User: The target is the uncharacterized protein MJ0365 from Methanocaldococcus jannaschii.

Target sequence: MAKAIIDIETTGLNPMEHRIVAIGVKLGDRDIILMDESEYYLLVNFWDTVEKEGIEKIIGFNIDFDWQFLKLRSLYHRLKIKHFRKYQGRVDLRQILNGSGGQYRKGTKLVDYCRFLGIDVPEDDANGSEIPELWEKFEEEGDEEAKRKICEHLKRDLERTWELYKILVDCGLIEE

Starting nanobody, numbered sequentially along the chain: QLQLVETGGGLVKPGGSLRLSCVVSGFTFSAYTYAWVRQAPGKELEWVSSIDVVTGRTYYEDSVKGRFTISTDNAKNTLYLQMSSLKPEDTAVYYCARNNGGPPRSVSSMTHWGQGTQVTVSS

The two are predicted to dock like this:
Amino acid sequence: MAKAIIDIETTGLNPMEHRIVAIGVKLGDRDIILMDESEYYLLVNFWDTVEKEGIEKIIGFNIDFDWQFLKLRSLYHRLKIKHFRKYQGRVDLRQILNGSGGQYRKGTKLVDYCRFLGIDVPEDDANGSEIPELWEKFEEEGDEEAKRKICEHLKRDLERTWELYKILVDCGLIEE
Amino acid sequence: QLQLVETGGGLVKPGGSLRLSCVVSGFTFSAYTYAWVRQAPGKELEWVSSIDVVTGRTYYEDSVKGRFTISTDNAKNTLYLQMSSLKPEDTAVYYCARNNGGPPRSVSSMTHWGQGTQVTVSS
Repeated sequence: MAKAIIDIETTGLNPMEHRIVAIGVKLGDRDIILMDESEYYLLVNFWDTVEKEGIEKIIGFNIDFDWQFLKLRSLYHRLKIKHFRKYQGRVDLRQILNGSGGQYRKGTKLVDYCRFLGIDVPEDDANGSEIPELWEKFEEEGDEEAKRKICEHLKRDLERTWELYKILVDCGLIEE
Repeated sequence: QLQLVETGGGLVKPGGSLRLSCVVSGFTFSAYTYAWVRQAPGKELEWVSSIDVVTGRTYYEDSVKGRFTISTDNAKNTLYLQMSSLKPEDTAVYYCARNNGGPPRSVSSMTHWGQGTQVTVSS
């Protein structure tokens, strides 16, 4: 039964108006980075990956954001999905760390927990708010450096999320 | 650089036909939904028709159903609007637009626009 760290990059925060431009899938030490100008083919490839790798559980920091995008964008394209149900199919590290109330706390992001726990956070990483502009540069201008920056951001967030997950398991906050 | 260029407008009598074309240059044509949107003199923009290029799924405003057909030629990166049974109320500037993933019938979801082509339906 495979578990995957999932992270996505989008052109905005509303899945009814914005689209996914990249999907990262981390299976232990192996990364699969999906990027495509066509959101339709990006999602076809994602669901093919889920099936081929036998992924039964997805893990992320605020994974409900990623799941809502995956679900609604797939529905937009009339694609068949695997339903990752809450608790049985989705593990939200943000909810575990911040509590079940879903409380927002100023400055409490993935990188804040990473710094607190000594997980490496390099300074030259693009932040998530830059992704729509970087994607536009790639799409409209052919800016391959912008594409590379999106890919690197995604890889680093997958690694951070994986390291955080391992700590939570080792300390007994997540049972496997 | 992404550009959308409309052609095919003109003067036509009521009951006549026109085919509008929109040539899309730049990035991947087949990755998006495209729309025709029109603006009659003194009126707001009105969505007319959309096509999801990847799936071929189409959408039509009620007043043009059965009269207008949206289509594409993916090899030429070209969007078409075949208009028939034209009426004086179809008189407008017709724009081709790209939708980046929002509701297919929504003018506010169109992010890239052509310059427009004039269609005039008059006796």

All structures and outcomes here come from computed predictions rather than measurements.

Binder F27, in CDR1, rests against target E37 and E139. If I introduce F27H, does predicted binding go down?

Expert: No, it holds steady in the prediction. H27 lies along target E139 to G142 and hydrogen bonds to the backbone of E140, E141 and G142. Lost packing at binder A31, Y32 and T55 may offset those bonds. The starting design remains the running best.

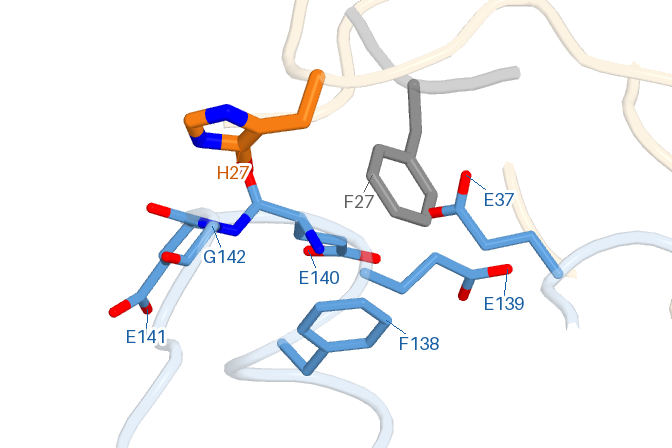
F27H, with the old side chain gray, the new one orange, and target E37 and F138 to G142 blue. In every panel, a dashed line is a polar contact in that particular model; the discussion ignores those that don't recur across predictions.

User: Binder N100, in CDR3, only grazes target E17 and R19. Does N100D give better predicted affinity than the running best has?

Expert: No, far poorer predicted affinity, so N100 stays. No reliable pose emerges, which leaves the new contacts unknown. One possibility is that the added negative charge repels target E17.

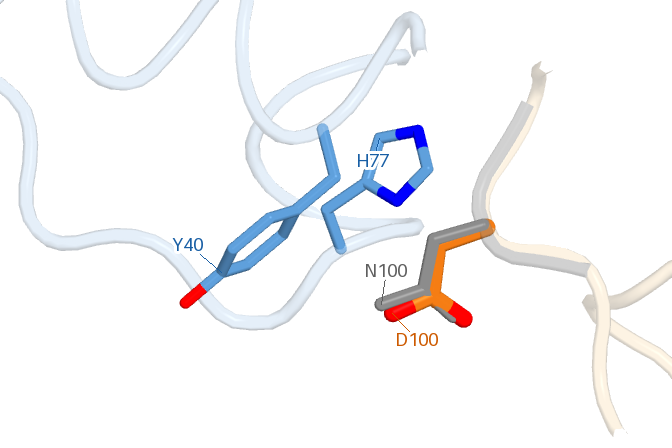
N100D, with the old binder laid onto the new pose and target Y40 and H77 drawn.

User: Binder R57, in CDR2, lies against target R78 despite their like charges. Would you keep the R57Y variant or drop it?

Expert: Drop it; predicted binding suffers. The variant cannot be placed with confidence, so no contacts explain why removing an apparent repulsion hurts.

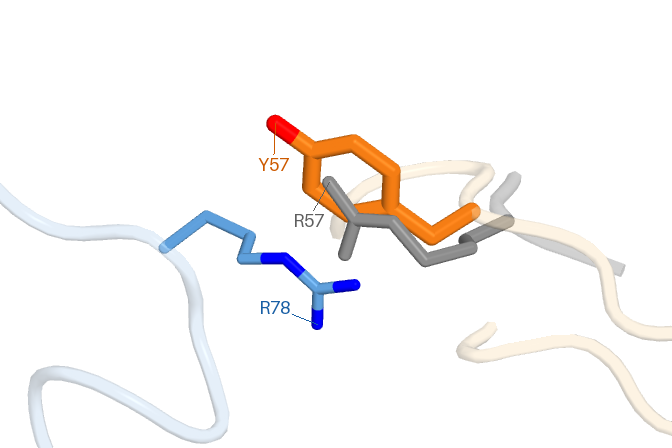
R57Y with target R78.

User: Binder F27 touches target E37 and E139, binder V54 touches target Y40 and Y41, and the backbone of binder G101 hydrogen bonds to target R73. Would F27K+V54M+G101Y bind any differently from the running best?

Expert: Yes, more weakly in the prediction, so none carries forward. K27 forms a salt bridge with target E37, M54 keeps only target Y40, and Y101 retains its backbone bond while meeting target R19, E39 and H77. Binder Y32 loses target R19, perhaps displaced by the new ring, but the three effects cannot be separated.

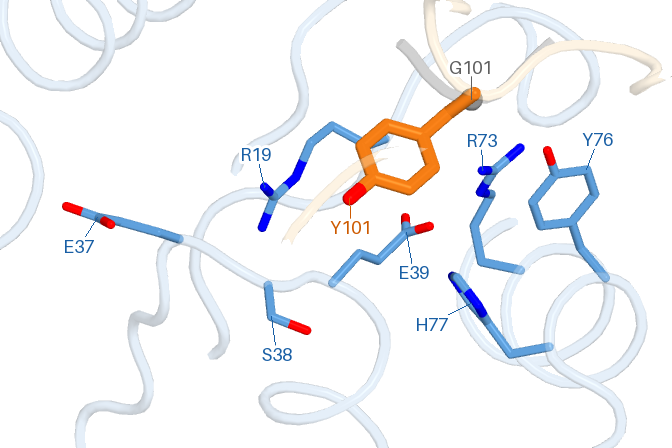
G101Y with target R19, E39, R73, Y76 and H77.

User: Back at binder N100, with its faint contact to target E17 and R19, identify the impact of N100R on binding strength.

Expert: Predicted binding strength increases, and this becomes the running best. R100 lies against target E17 and forms a salt bridge with it. A long, positive side chain probably suits this acidic spot, which also fits the large loss with aspartate.

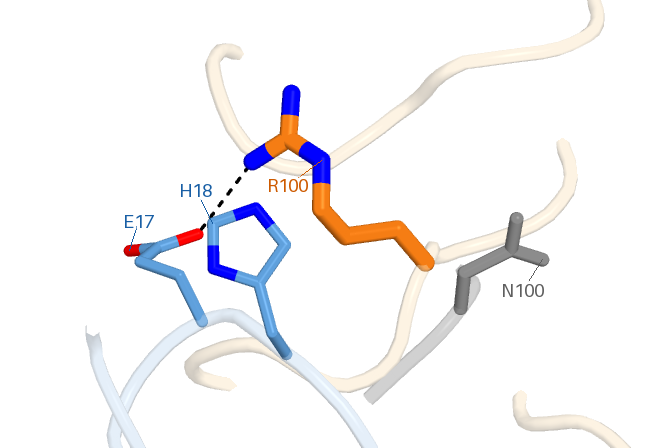
N100R with target E17 and H18.

User: Binder H112, in CDR3, hydrogen bonds to target E140. Is the interaction likely to be reinforced by H112Y?

Expert: No, it is predicted to be left as is, and H112 stays. Y112 hydrogen bonds to both target E136 and E140, but binder R98 loses a salt bridge to target E140. The gain and loss may cancel.

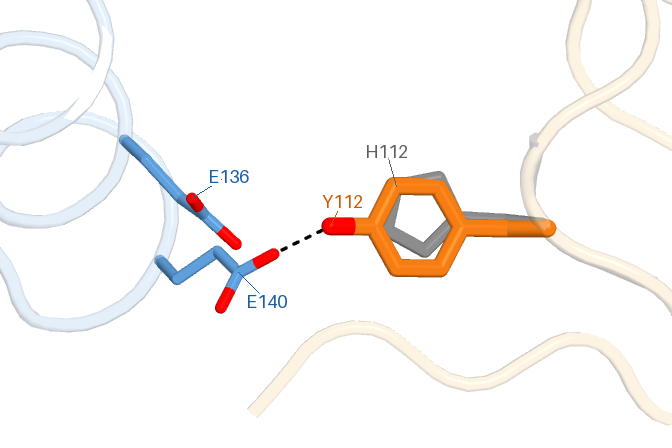
H112Y with target E136 and E140.

User: Binder D52, in CDR2, hardly reaches target H77. If I introduce D52M, does binding go down?

Expert: No, predicted binding goes up, and D52M joins N100R in the running best. M52 settles against target Y76, although binder R98 loses its salt bridge to target E140. A flexible, nonpolar side chain is probably a better neighbor for that aromatic ring than a short carboxylate.

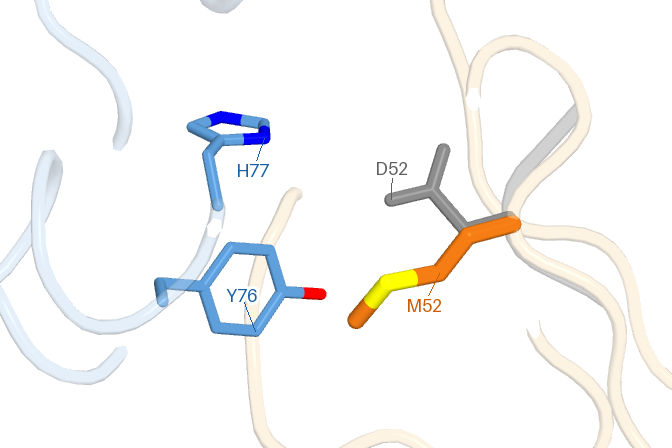
D52M with target Y76 and H77.

User: Binder A31, in CDR1, sits against target S38. Does A31E give better affinity than the running best has?

Expert: No, predicted affinity is far poorer, so A31 stays. E31 touches target E37 and S38, and extra contacts appear elsewhere. They presumably cannot pay for pressing one acidic side chain against another where only a methyl group sat.

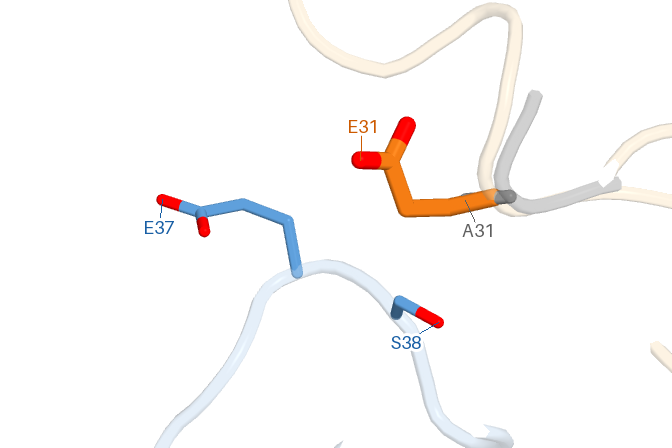
A31E with target E37 and S38.

User: Binder V54 contacts target Y40 and Y41, binder R57 meets target R78, and binder R100 pairs with target E17. Would you keep V54P+R57I+R100N or drop it?

Expert: Drop it; modelled binding suffers. P54 holds only target Y40, I57 scarcely reaches target R78, and N100 has no salt bridge. Undoing the earlier gain at position 100 is a plausible cause, though this step does not isolate it.

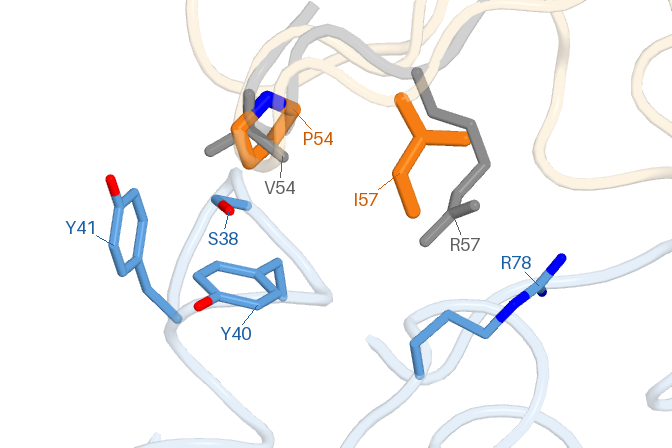
V54P and R57I with target S38, Y40, Y41 and R78.

User: Binder M52 rests on target Y76, the binder G101 backbone bonds to target R73, and binder S109 hydrogen bonds to target E17. Would M52W+G101F+S109K bind any differently?

Expert: Yes, it is predicted to bind far more weakly, and the running best stands. There is no trustworthy pose. All three side chains grow, so crowding is possible, but no single substitution can be blamed.

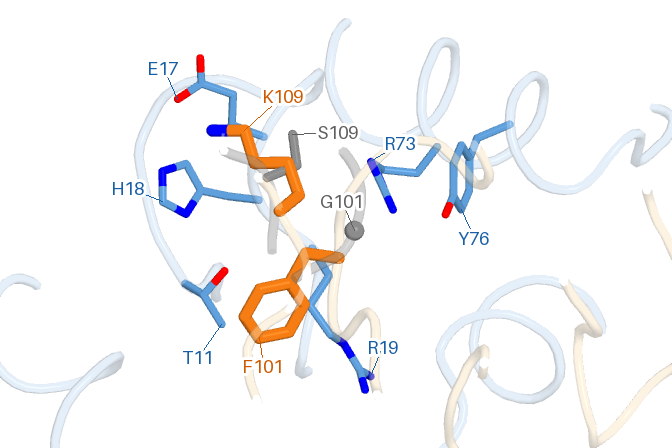
G101F and S109K with target E17, H18, R19, R73 and Y76.

User: Binder R100 forms its salt bridge with target E17. Identify the impact of R100N alone.

Expert: Predicted binding strength decreases, so R100 stays. N100 merely brushes target E17 and R19, and binder S109 also loses its hydrogen bond to target E17. Binder R98 regains its salt bridge with target E140, apparently too little to make up for the lost pairing.

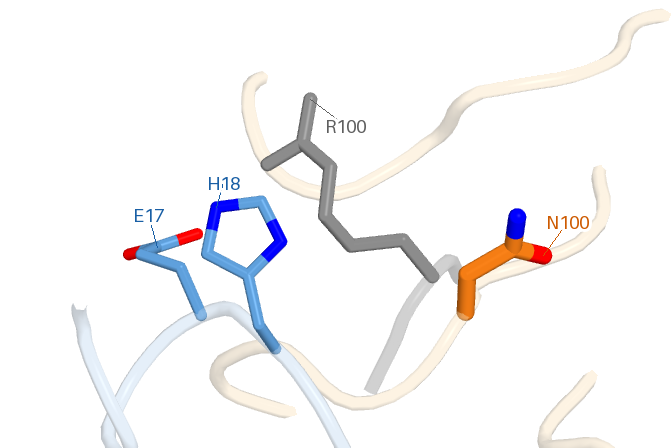
R100N with target E17 and H18.

User: Binder T33 skims target Y76, binder V54 lies on target Y40 and Y41, and binder R100 pairs with target E17. Is the interaction likely to be reinforced by T33I+V54P+R100N?

Expert: No, it is predicted to be badly undermined, and the set is discarded. No dependable pose is available. The loss exceeds that of R100N alone, suggesting an added cost from T33I, V54P or the combination.

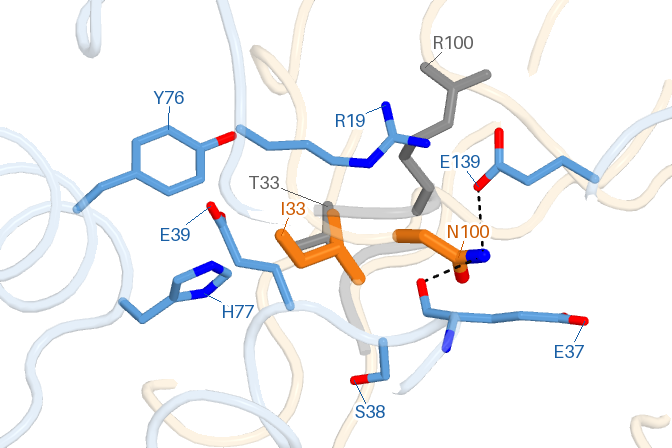
R100N and T33I, with the old binder laid onto the new pose and target R19, E37, Y76, H77 and E139 drawn.

User: If I introduce R100S, replacing the binder arginine paired with target E17, does binding go down?

Expert: Yes, predicted binding drops, and R100 is retained. S100 hardly reaches target E17, and binder S109 again loses its hydrogen bond there. Like asparagine, serine is polar but seems to lack the necessary length and charge.

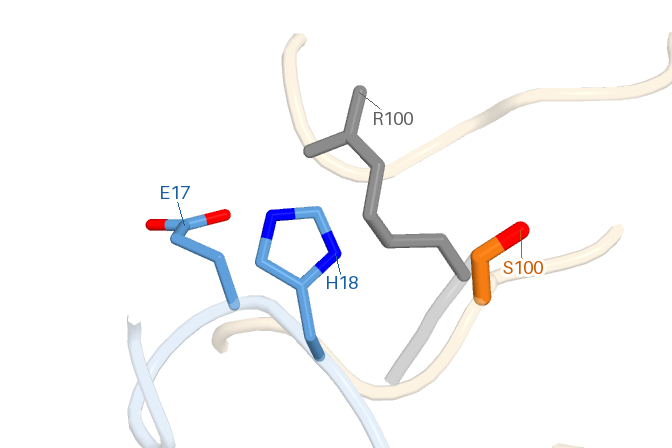
R100S with target E17 and H18.

User: Binder V54, in CDR2, touches target Y40 and Y41. Does V54P alone give better affinity than the running best has?

Expert: No, predicted affinity is about equal, so V54 stays. P54 keeps target Y40 and loses Y41, while binder Q1, F27 and A31 gain contacts. A compact, nonpolar residue seems sufficient here, and proline by itself is unlikely to explain the losses in the combinations containing it.

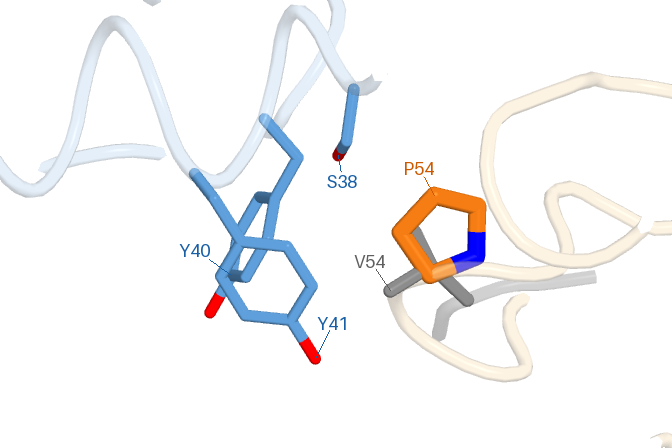
V54P with target S38, Y40 and Y41.

User: Binder F27 now only grazes target E37 and E139, while binder S106 and T111, in CDR3, make no lasting contact. Would you keep F27H+S106R+T111K or drop it?

Expert: Keep it; predicted binding improves, and all three enter the running best. H27 nestles against target E37, F138, E139 and G142, hydrogen bonding to the backbone of F138 and G142. R106 forms a salt bridge with target E17, and K111 forms one with target E136. Meanwhile, target E17 loses its packing with binder R100 and its hydrogen bond with binder S109. F27H alone was neutral in the starting design, which hints that the new charge pairs matter, but no substitution is isolated here.

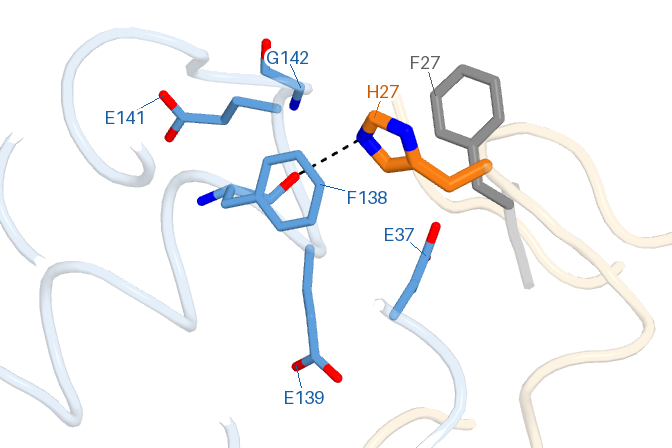
F27H with target E37, F138, E139, E141 and G142.

User: Binder H27 has those hydrogen bonds to the backbone of target F138 and G142. Would H27M bind any differently?

Expert: No, essentially no differently in the prediction, so H27 stays. M27 touches target E37, F138 and E139 without the hydrogen bonds, and the backbone of binder T28 gains one to target E37. The histidine's bonds therefore appear replaceable.

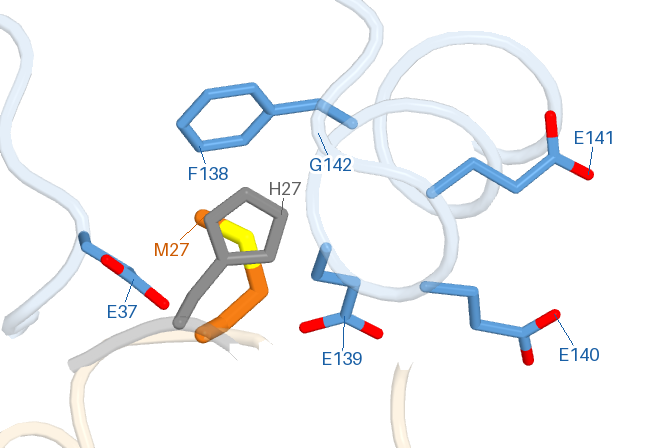
H27M with target E37 and F138 to G142.

User: Binder H27 bonds to the target backbone, binder R57 lies against target R78, and binder K111 pairs with target E136. Identify the impact of H27F+R57I+K111S.

Expert: Predicted binding strength decreases sharply, and the running best stands. F27 touches target E37 and E139 without hydrogen bonding, I57 still meets target R78, and S111 loses hold of the target. Since position 27 has been tolerant, the lost salt bridge and the removal of R57 are likelier causes, though neither is tested alone in this design.

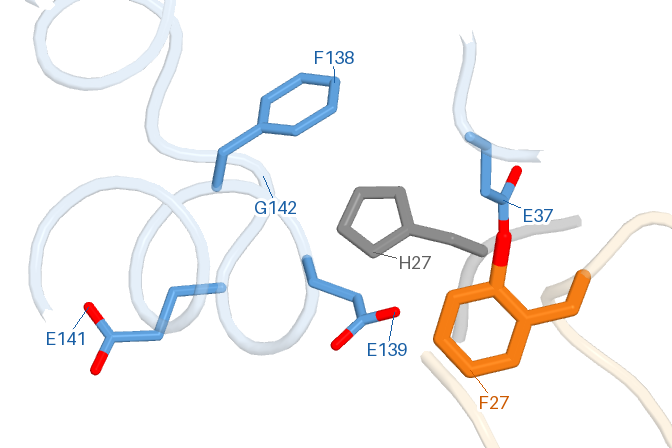
H27F with target E37, F138, E139, E141 and G142.

User: Binder G101, in CDR3, hydrogen bonds through its backbone to target R73. Is the interaction likely to be reinforced by G101I?

Expert: No, it is expected to be severely undermined, so G101 stays. I101 keeps that bond and presses against target R19, R73 and Y76, while binder H27 trades its bonds to target F138 and G142 for one to E140. A branched side chain may strain the loop or shift the whole binder. Both earlier combinations with a bulky residue here also fared poorly.

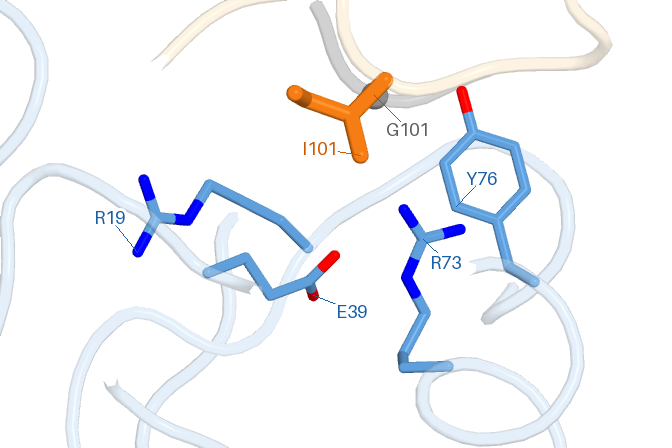
G101I with target R19, E39, R73 and Y76.

User: Binder V54 sits against target Y40 and Y41. If I introduce V54Y, does binding go down?

Expert: Yes, predicted binding drops steeply, and V54 stays. Y54 touches target Y40 and H77 but not Y41, and binder H27 loses its bonds to target F138 and G142. Given that proline is tolerated, the large ring probably pushes the binder out of position.

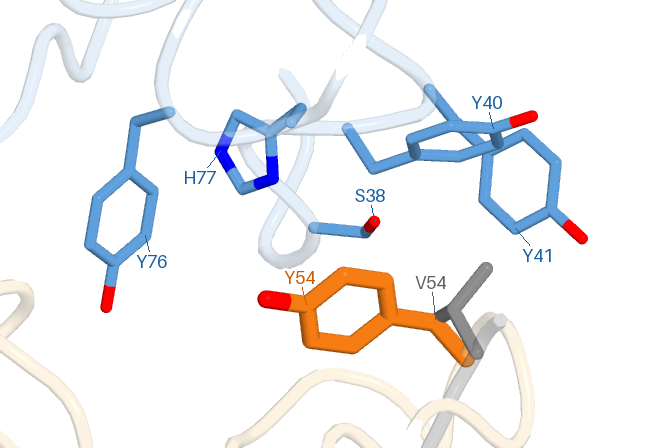
V54Y with target S38, Y40, Y41, Y76 and H77.

User: Which design is best overall, and what does this target want from a binder?

Expert: The best carries F27H+D52M+N100R+S106R+T111K. It is predicted to bind far better than the start, with a confidently modelled interface.

Final sequence: QLQLVETGGGLVKPGGSLRLSCVVSGHTFSAYTYAWVRQAPGKELEWVSSIMVVTGRTYYEDSVKGRFTISTDNAKNTLYLQMSSLKPEDTAVYYCARNRGGPPRRVSSMKHWGQGTQVTVSS

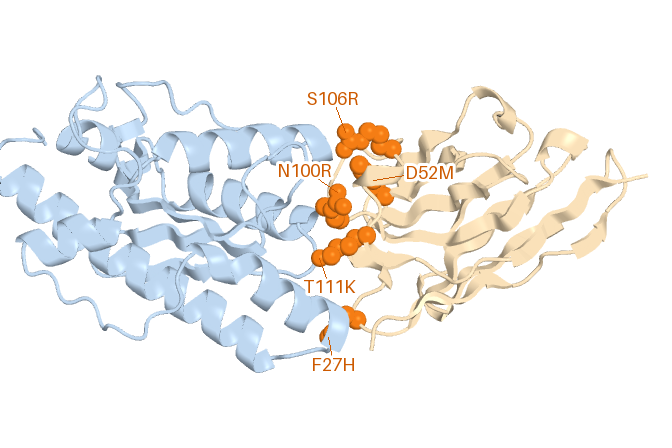
The final complex, with the target pale blue, the binder pale orange and side chains that differ from the start as orange spheres.

The predictions favor positive CDR3 side chains facing the target's glutamates: binder R98 at target E139, R106 at target E17 and K111 at target E136, although the last two arrived together with F27H. Arginine is also the best residue tried at binder position 100, though R106 appears to take over its partner in the final complex.

In CDR2, they favor moderately sized nonpolar residues against the target's tyrosines, with M52 on target Y76 and V54 on target Y40 and Y41. Proline also serves at 54. Hydrogen bonds complete the interface, from the backbone of binder G101 and G102 to target R73 and Y76, from binder T28 and Y32 to target E37, from binder Y32 to target E139, and from binder H112 to target E140. Binder position 27 accepts histidine or methionine, and in the starting design phenylalanine does about as well as histidine.

The predictions disfavor acidic residues at binder positions 31 and 100, short polar residues at 100, tyrosine at 54 and bulk in place of G101. Every variant that replaces binder R57 also fares worse, so they favor keeping it despite the like charge on target R78.